# Side-chain replacements in an antibody Fv against a glutaredoxin

The starting design was an antibody Fv directed at a glutaredoxin from Candidatus Marinimicrobia. All structures and binding outcomes here came from a model, and none was measured.

Target: MKEGLKREQNTKIDVKLFVTNLCPQCVIAIDRIDRIARNNKQIDVEIVNVSNGSAGAQQFEKLTDTPYFLIQEKYVVPGTSSENYILNALKTAGAIV

Starting design: VH: QVQLVQSGAEVKKPGSSVKVSCKASGYTFTNYLIHWVRQAPGQGLEWMGWIFPGIDVTQYNEKFKGRVTITADKSTSTAYMELSSLRSEDTAVYYCARWDGNLDYWGQGTTVTVSS VL: DIQMTQSPSSLSASVGDRVTITCKASQNIGNELAWYQQKPGKAPKSLISSASSLQSGVPSRFSGSGSGTDFTLTISSLQPEDFATYFCQQVGIKPVTFGQGTKVEIK

HC and LC mark the binder's heavy and light chains, each numbered sequentially. Residues without either label belong to the target.

The Fv gathered around Leu22, in a target loop. HC Leu33, His35, Trp50 and Trp99 and LC Val91 packed against it, and HC Trp99 also hydrogen-bonded to its backbone. HC Phe52, Ile55 and Val57 covered the neighbouring helix around Val27. The LC Val91 backbone hydrogen-bonded to Asn21, and LC Asn31 to Asn52.

Each step altered the working design, the best so far, and was compared with it. Replacements came in groups, so no outcome can be assigned to just one.

## Step 1: HC N31Q + HC L33I + LC G30A

Predicted binding was sharply reduced. HC Leu33 had packed against Leu22, while the other two positions only grazed the target. Isoleucine branches closer to the backbone and may have fitted less well, but the model gave no reliable pose to check.

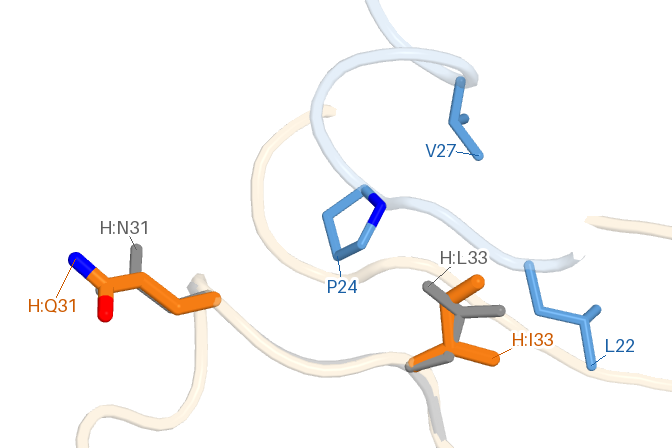
HC L33I and N31Q near Leu22, Pro24 and Val27, with old side chains gray, new ones orange and target residues blue. Dashes in these pictures mark polar contacts in a single prediction; the text follows the consensus of the predictions, so the two can differ.

## Step 2: HC L33I + LC N28K + LC G30M + LC G92L

Computed binding went down steeply, and the variant could not be placed with confidence. Besides changing the Leu22 contact again, it put bulky side chains on LC Gly30, near Asn52, and LC Gly92, near Asn21. Crowding was one possible cause.

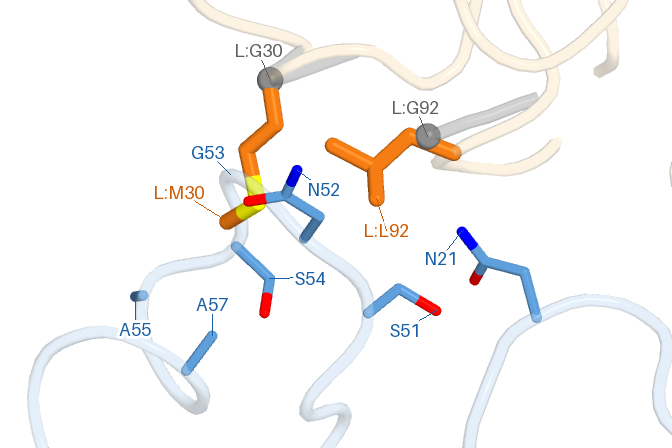
LC G92L and G30M beside Asn21, Asn52 and Gly53.

## Step 3: HC F52Y + LC E32M + LC G92N

This variant was far less likely to bind, by the model. HC Phe52 had rested on Pro24, Val27 and Ile28, a nonpolar patch where tyrosine's hydroxyl might lack a partner. LC Met32 removed a charge near Asn21. The new contacts remained uncertain.

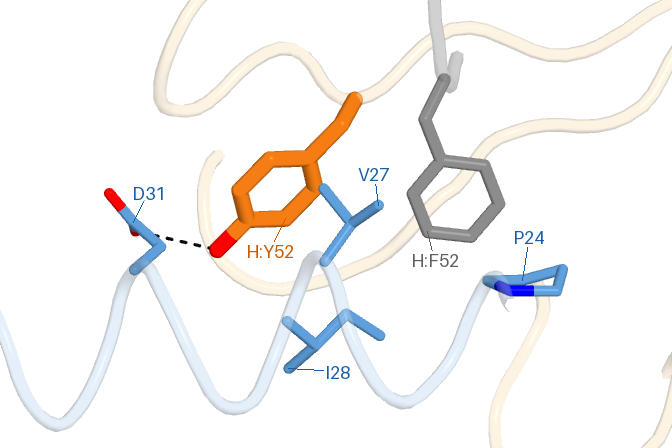
HC F52Y with Pro24, Val27 and Ile28.

## Step 4: HC N31D + HC L33N + LC E32Q + LC V91A

The modelled interaction got weaker, with no dependable pose. HC Leu33 and LC Val91 had both packed on Leu22, so making one polar and shortening the other may have left that leucine poorly covered.

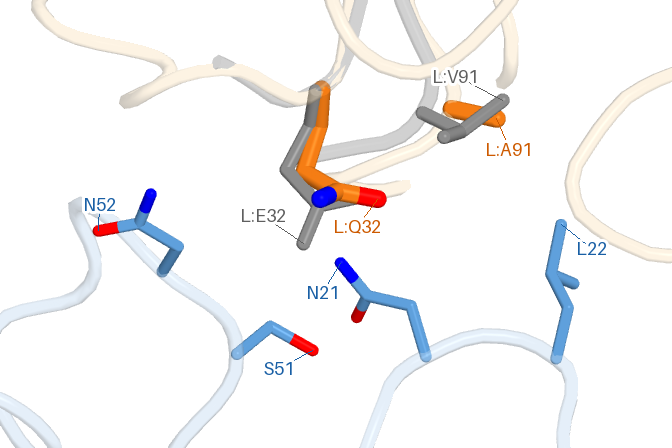
LC E32Q and V91A near Asn21, Leu22 and Asn52.

## Step 5: HC F52W + HC I55D + LC E32Q + LC G92S

The set was predicted to be strongly deleterious. HC Ile55 had lain against Val27, Ile28 and Asp31, where an aspartate could meet both nonpolar surface and a like charge. Tryptophan also enlarged HC position 52. Without a trustworthy pose, these remained conjectures.

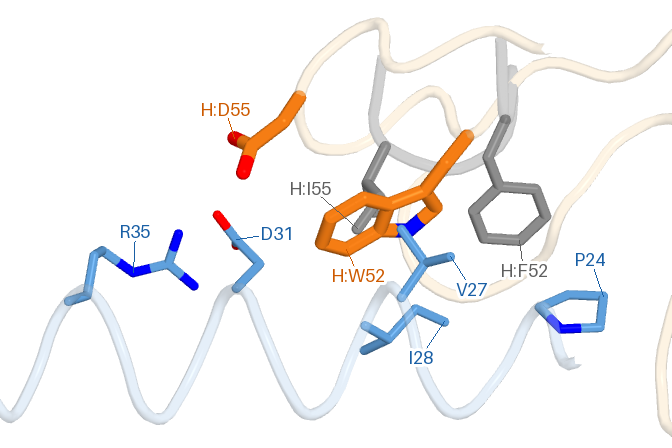
HC F52W and I55D facing Val27, Ile28 and Asp31.

## Step 6: LC N31G + LC I93V + LC K94Y

Predicted binding was improved, and this became the working design. LC Ile93 and Lys94 had made no lasting contact. Now LC Val93 packed on Gly53, while LC Tyr94 packed on Asn21 and Leu22 and hydrogen-bonded to the Leu22 backbone. Tyrosine suits such a site, offering both a flat ring and a polar tip. These gains apparently outweighed the Asn52 hydrogen bond lost with LC Asn31.

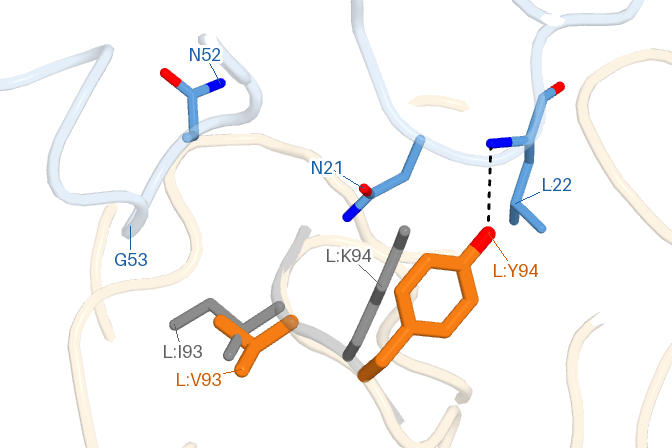
LC K94Y and I93V with Asn21, Leu22 and Gly53.

## Step 7: HC T28N + HC L33N + HC I55N + LC P95S

Computed binding went up, and all four replacements were kept. HC Asn33 traded packing on Leu22 and Pro24 for a hydrogen bond to the Leu22 backbone. HC Asn55 gave up isoleucine's packing and only brushed the helix. LC Ser95 came lightly against Leu22, and HC Asn28 made no steady contact.

The pose also shifted. HC Trp50 and Val57 gained Pro24, and HC Val57 reached Ile28. HC Phe52 kept only Pro24, and HC His35 left Leu22. Afterwards, the LC Val93 backbone bonded to Asn21 and Leu22, LC Glu32 bonded to Asn21, and LC Tyr94 lay on Val27. HC L33N had also been in step 4, so its value may depend on the surrounding residues.

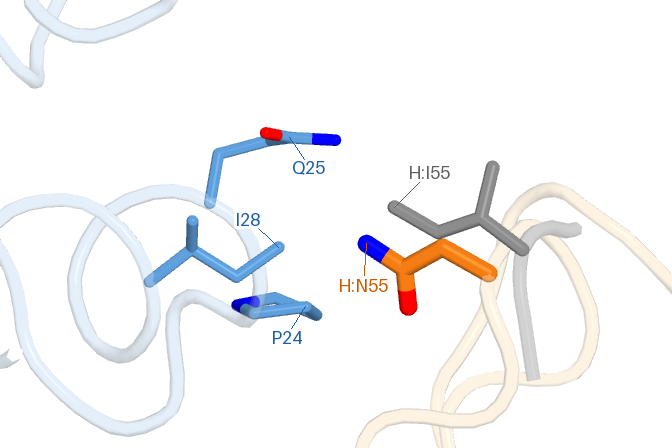
HC I55N beside Pro24, Gln25 and Ile28.

## Step 8: HC F52W + LC V93G + LC S95G

The modelled interaction got much weaker, leaving the pose unresolved. Glycine could still make LC Val93's backbone hydrogen bonds, but two new glycines may have loosened the loop that presented them. The larger HC Trp52 may also have fitted Pro24 poorly.

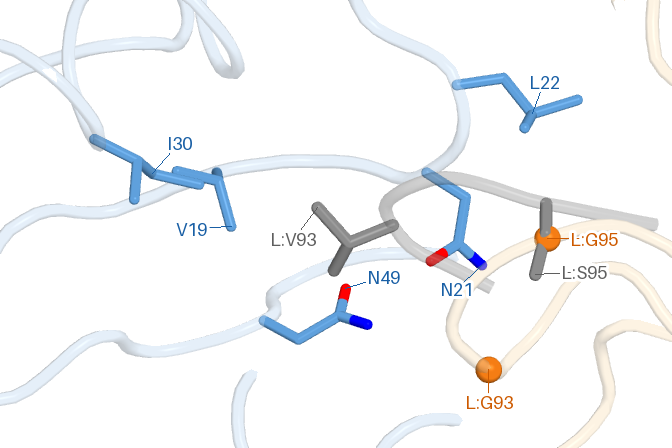
LC V93G and S95G near Asn21 and Leu22.

## Step 9: LC G31E + LC S50F + LC V91I + LC V93P

Predicted binding was greatly reduced, and no clear pose emerged. Proline lacks a backbone NH, so it could have disrupted LC Val93's bonds to Asn21 and Leu22. The other replacements added bulk near Asn52 or against Leu22.

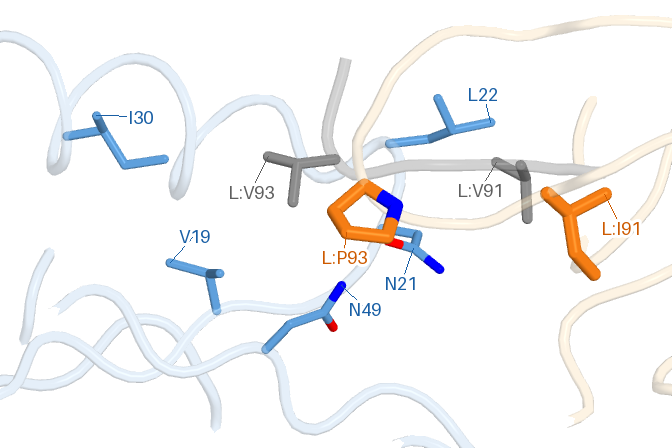
LC V93P and V91I next to Asn21 and Leu22.

## Step 10: LC G30L + LC G31D + LC E32D + LC V93N

The model rated this variant much less likely to bind and could not position it reliably. Aspartate is shorter than LC Glu32 and may have fallen short of Asn21. Both glycines had skirted Gly53 and Ser54, possibly with little room for side chains.

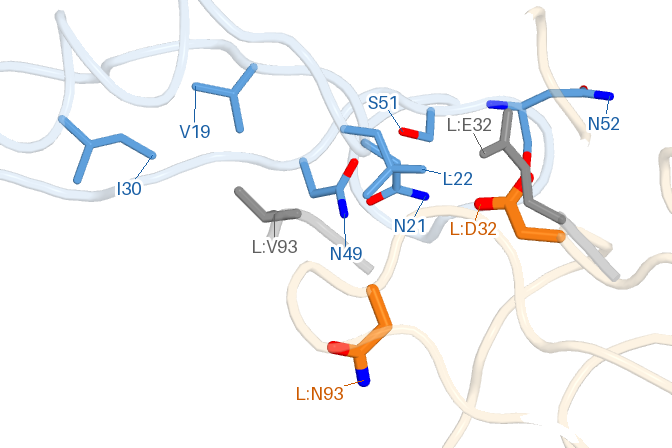
LC V93N and E32D around Asn21, Leu22 and Asn52.

## Step 11: HC V57I + LC E32R + LC S50G + LC S95R

Computed binding fell a long way. Arginine replaced LC Glu32, a hydrogen-bond partner of Asn21, with a longer side chain of opposite charge. Another arginine brought charge near nonpolar Leu22. Either could have interfered, though the geometry stayed uncertain.

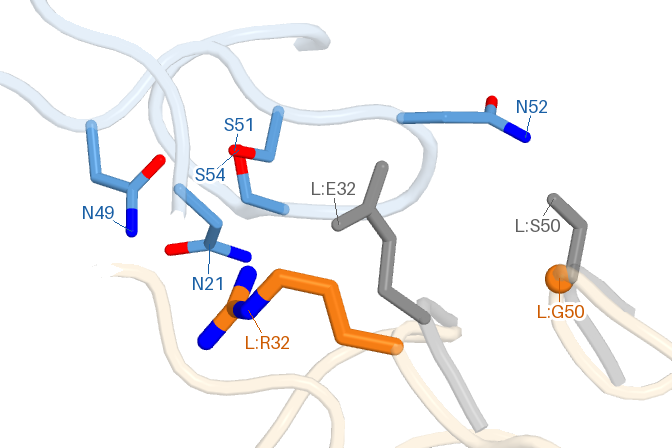
LC E32R and S50G near Asn21, Ser51 and Asn52.

## Step 12: HC N55M + LC E32Y + LC Y94F

These replacements were predicted to be highly deleterious, and no convincing pose formed. Phenylalanine kept the ring with which LC Tyr94 had packed on Val27. Swapping the LC Glu32 carboxylate for a bulky ring seemed more disruptive, given its bond to Asn21.

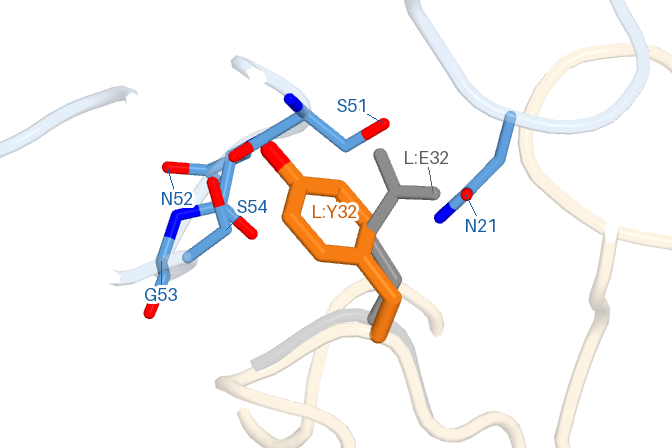
LC E32Y beside Asn21, Ser51 and Asn52.

## Step 13: HC W50K + HC V57I + HC W99A

The modelled interaction weakened greatly. HC Trp50 had spanned Leu22, Pro24 and Val27, and HC Trp99 had packed on Leu22. Neither lysine nor alanine offers such a broad surface, which plausibly explained why the variant found no settled position.

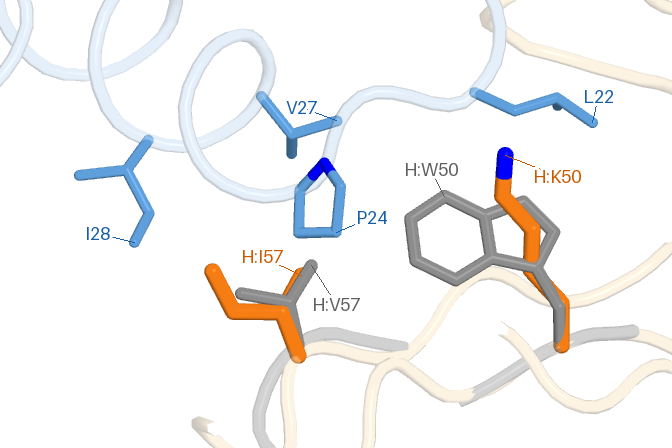
HC V57I and W50K with Leu22, Pro24 and Val27.

## Step 14: HC W50Y + HC F52G + HC W99Y + LC S95R

Predicted binding was again heavily reduced, with the pose in doubt. Tyrosines kept both tryptophan sites aromatic but smaller, while glycine removed the HC Phe52 ring from Pro24. Less nonpolar cover was a likely cost, as was arginine near Leu22.

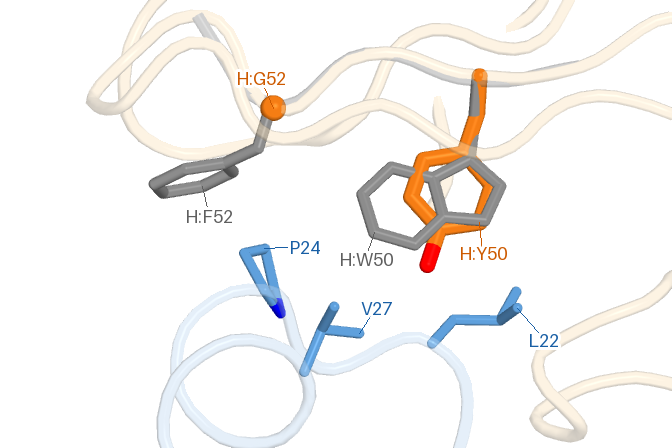
HC W50Y and F52G near Leu22, Pro24 and Val27.

## Step 15: HC N33V + HC N55S + LC Y94F

By the model, binding became far less likely. Valine's side chain could not reproduce the hydrogen bond from HC Asn33 to the Leu22 backbone. LC Tyr94 also lost its hydroxyl, although its known contact in this pose was packing. The new arrangement could not be established.

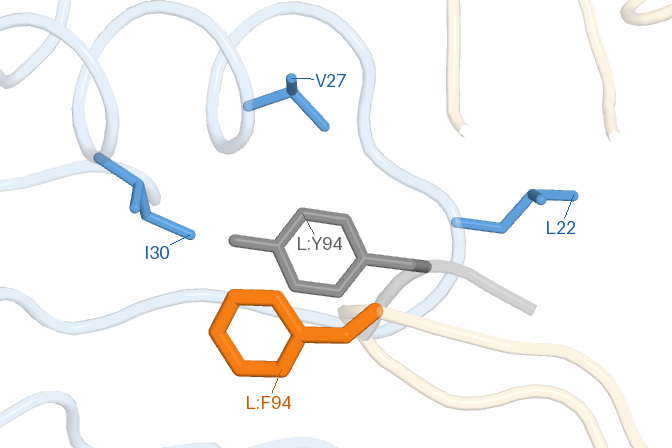
LC Y94F with Leu22, Val27 and Ile30.

## Step 16: HC F52I + HC N55L + LC V93G + LC Y94K

Computed binding went down markedly, without a credible pose. Aromatic rings were withdrawn from both Pro24 and Val27, and glycine may again have loosened the LC loop that gripped Asn21 and Leu22.

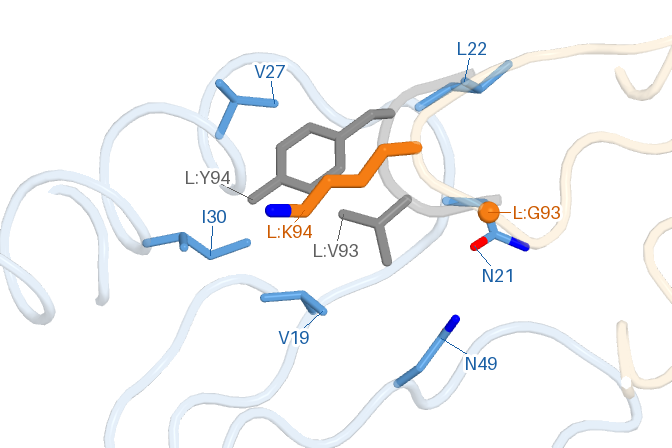
LC V93G and Y94K near Asn21, Leu22 and Val27.

## Step 17: HC N55D + HC L103F + LC S53K + LC G92Q

The set was predicted to be beneficial and was carried forward. Where HC Asn55 had only skimmed the helix, aspartate hydrogen-bonded to Gln25, whose amide is a natural partner for a carboxylate. Aspartate here had accompanied a large predicted loss in step 5, but with other replacements and before the pose shifted.

LC Gln92 lost the backbone hydrogen bond that glycine had been making to Leu22, retaining only light contacts. Elsewhere, HC His35 returned to Leu22, and LC Gly31 formed a backbone-to-backbone bond with Asn52. HC Phe103 and LC Lys53 had no steady target contact, so any contribution from them was unexplained.

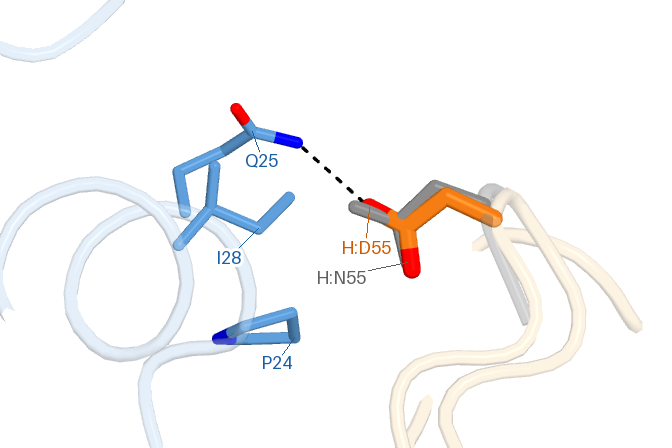
HC N55D beside Pro24, Gln25 and Ile28.

## Step 18: HC F52H + LC G30D + LC E32D + LC V93G

The modelled interaction got far weaker, and its geometry was unclear. Histidine put a more polar ring against Pro24. The shorter LC Asp32 and flexible LC Gly93 may both have compromised hydrogen bonding to Asn21.

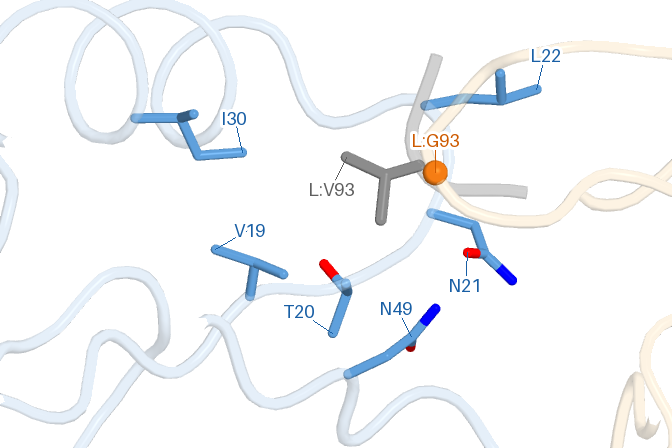
LC V93G near Asn21, Leu22 and Asn49.

## The resulting design

The best design came from step 17. It carried HC T28N + L33N + I55D + L103F and LC N31G + S53K + G92Q + I93V + K94Y + P95S. Its predicted binding was greatly improved over the start, though the modelled interface was only moderately confident.

Final design: VH: QVQLVQSGAEVKKPGSSVKVSCKASGYNFTNYNIHWVRQAPGQGLEWMGWIFPGDDVTQYNEKFKGRVTITADKSTSTAYMELSSLRSEDTAVYYCARWDGNFDYWGQGTTVTVSS VL: DIQMTQSPSSLSASVGDRVTITCKASQNIGGELAWYQQKPGKAPKSLISSASKLQSGVPSRFSGSGSGTDFTLTISSLQPEDFATYFCQQVQVYSVTFGQGTKVEIK

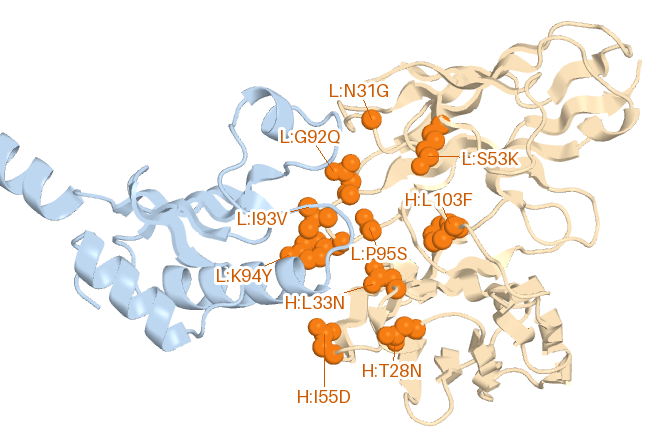
The whole final complex, with the target pale blue, the binder pale orange and side chains that differ from the start as orange spheres.

## What this target wants from a binder

The predictions favor enclosing Leu22 with large rings and compact nonpolar side chains: HC Trp50, Trp99 and His35, and LC Val91 and Val96. The helix face at Pro24, Val27 and Ile28 calls for similar cover, from HC Trp50, Phe52 and Val57 and LC Tyr94.

Around that core, they favor well-placed hydrogen-bond partners: HC Asn33 for the Leu22 backbone, HC Asp55 for Gln25 and LC Glu32 for Asn21. The binder's backbone matters too, with LC Val93 meeting Asn21 and Leu22, and LC Gly31 meeting Asn52.

They argue against shrinking the tryptophans, replacing HC Phe52 or LC Glu32, putting glycine or proline at LC position 93, and placing arginine beside Leu22. Each warning rests on grouped replacements, and a residue from a disfavored group can still be worth trying once its neighbours or the pose have changed.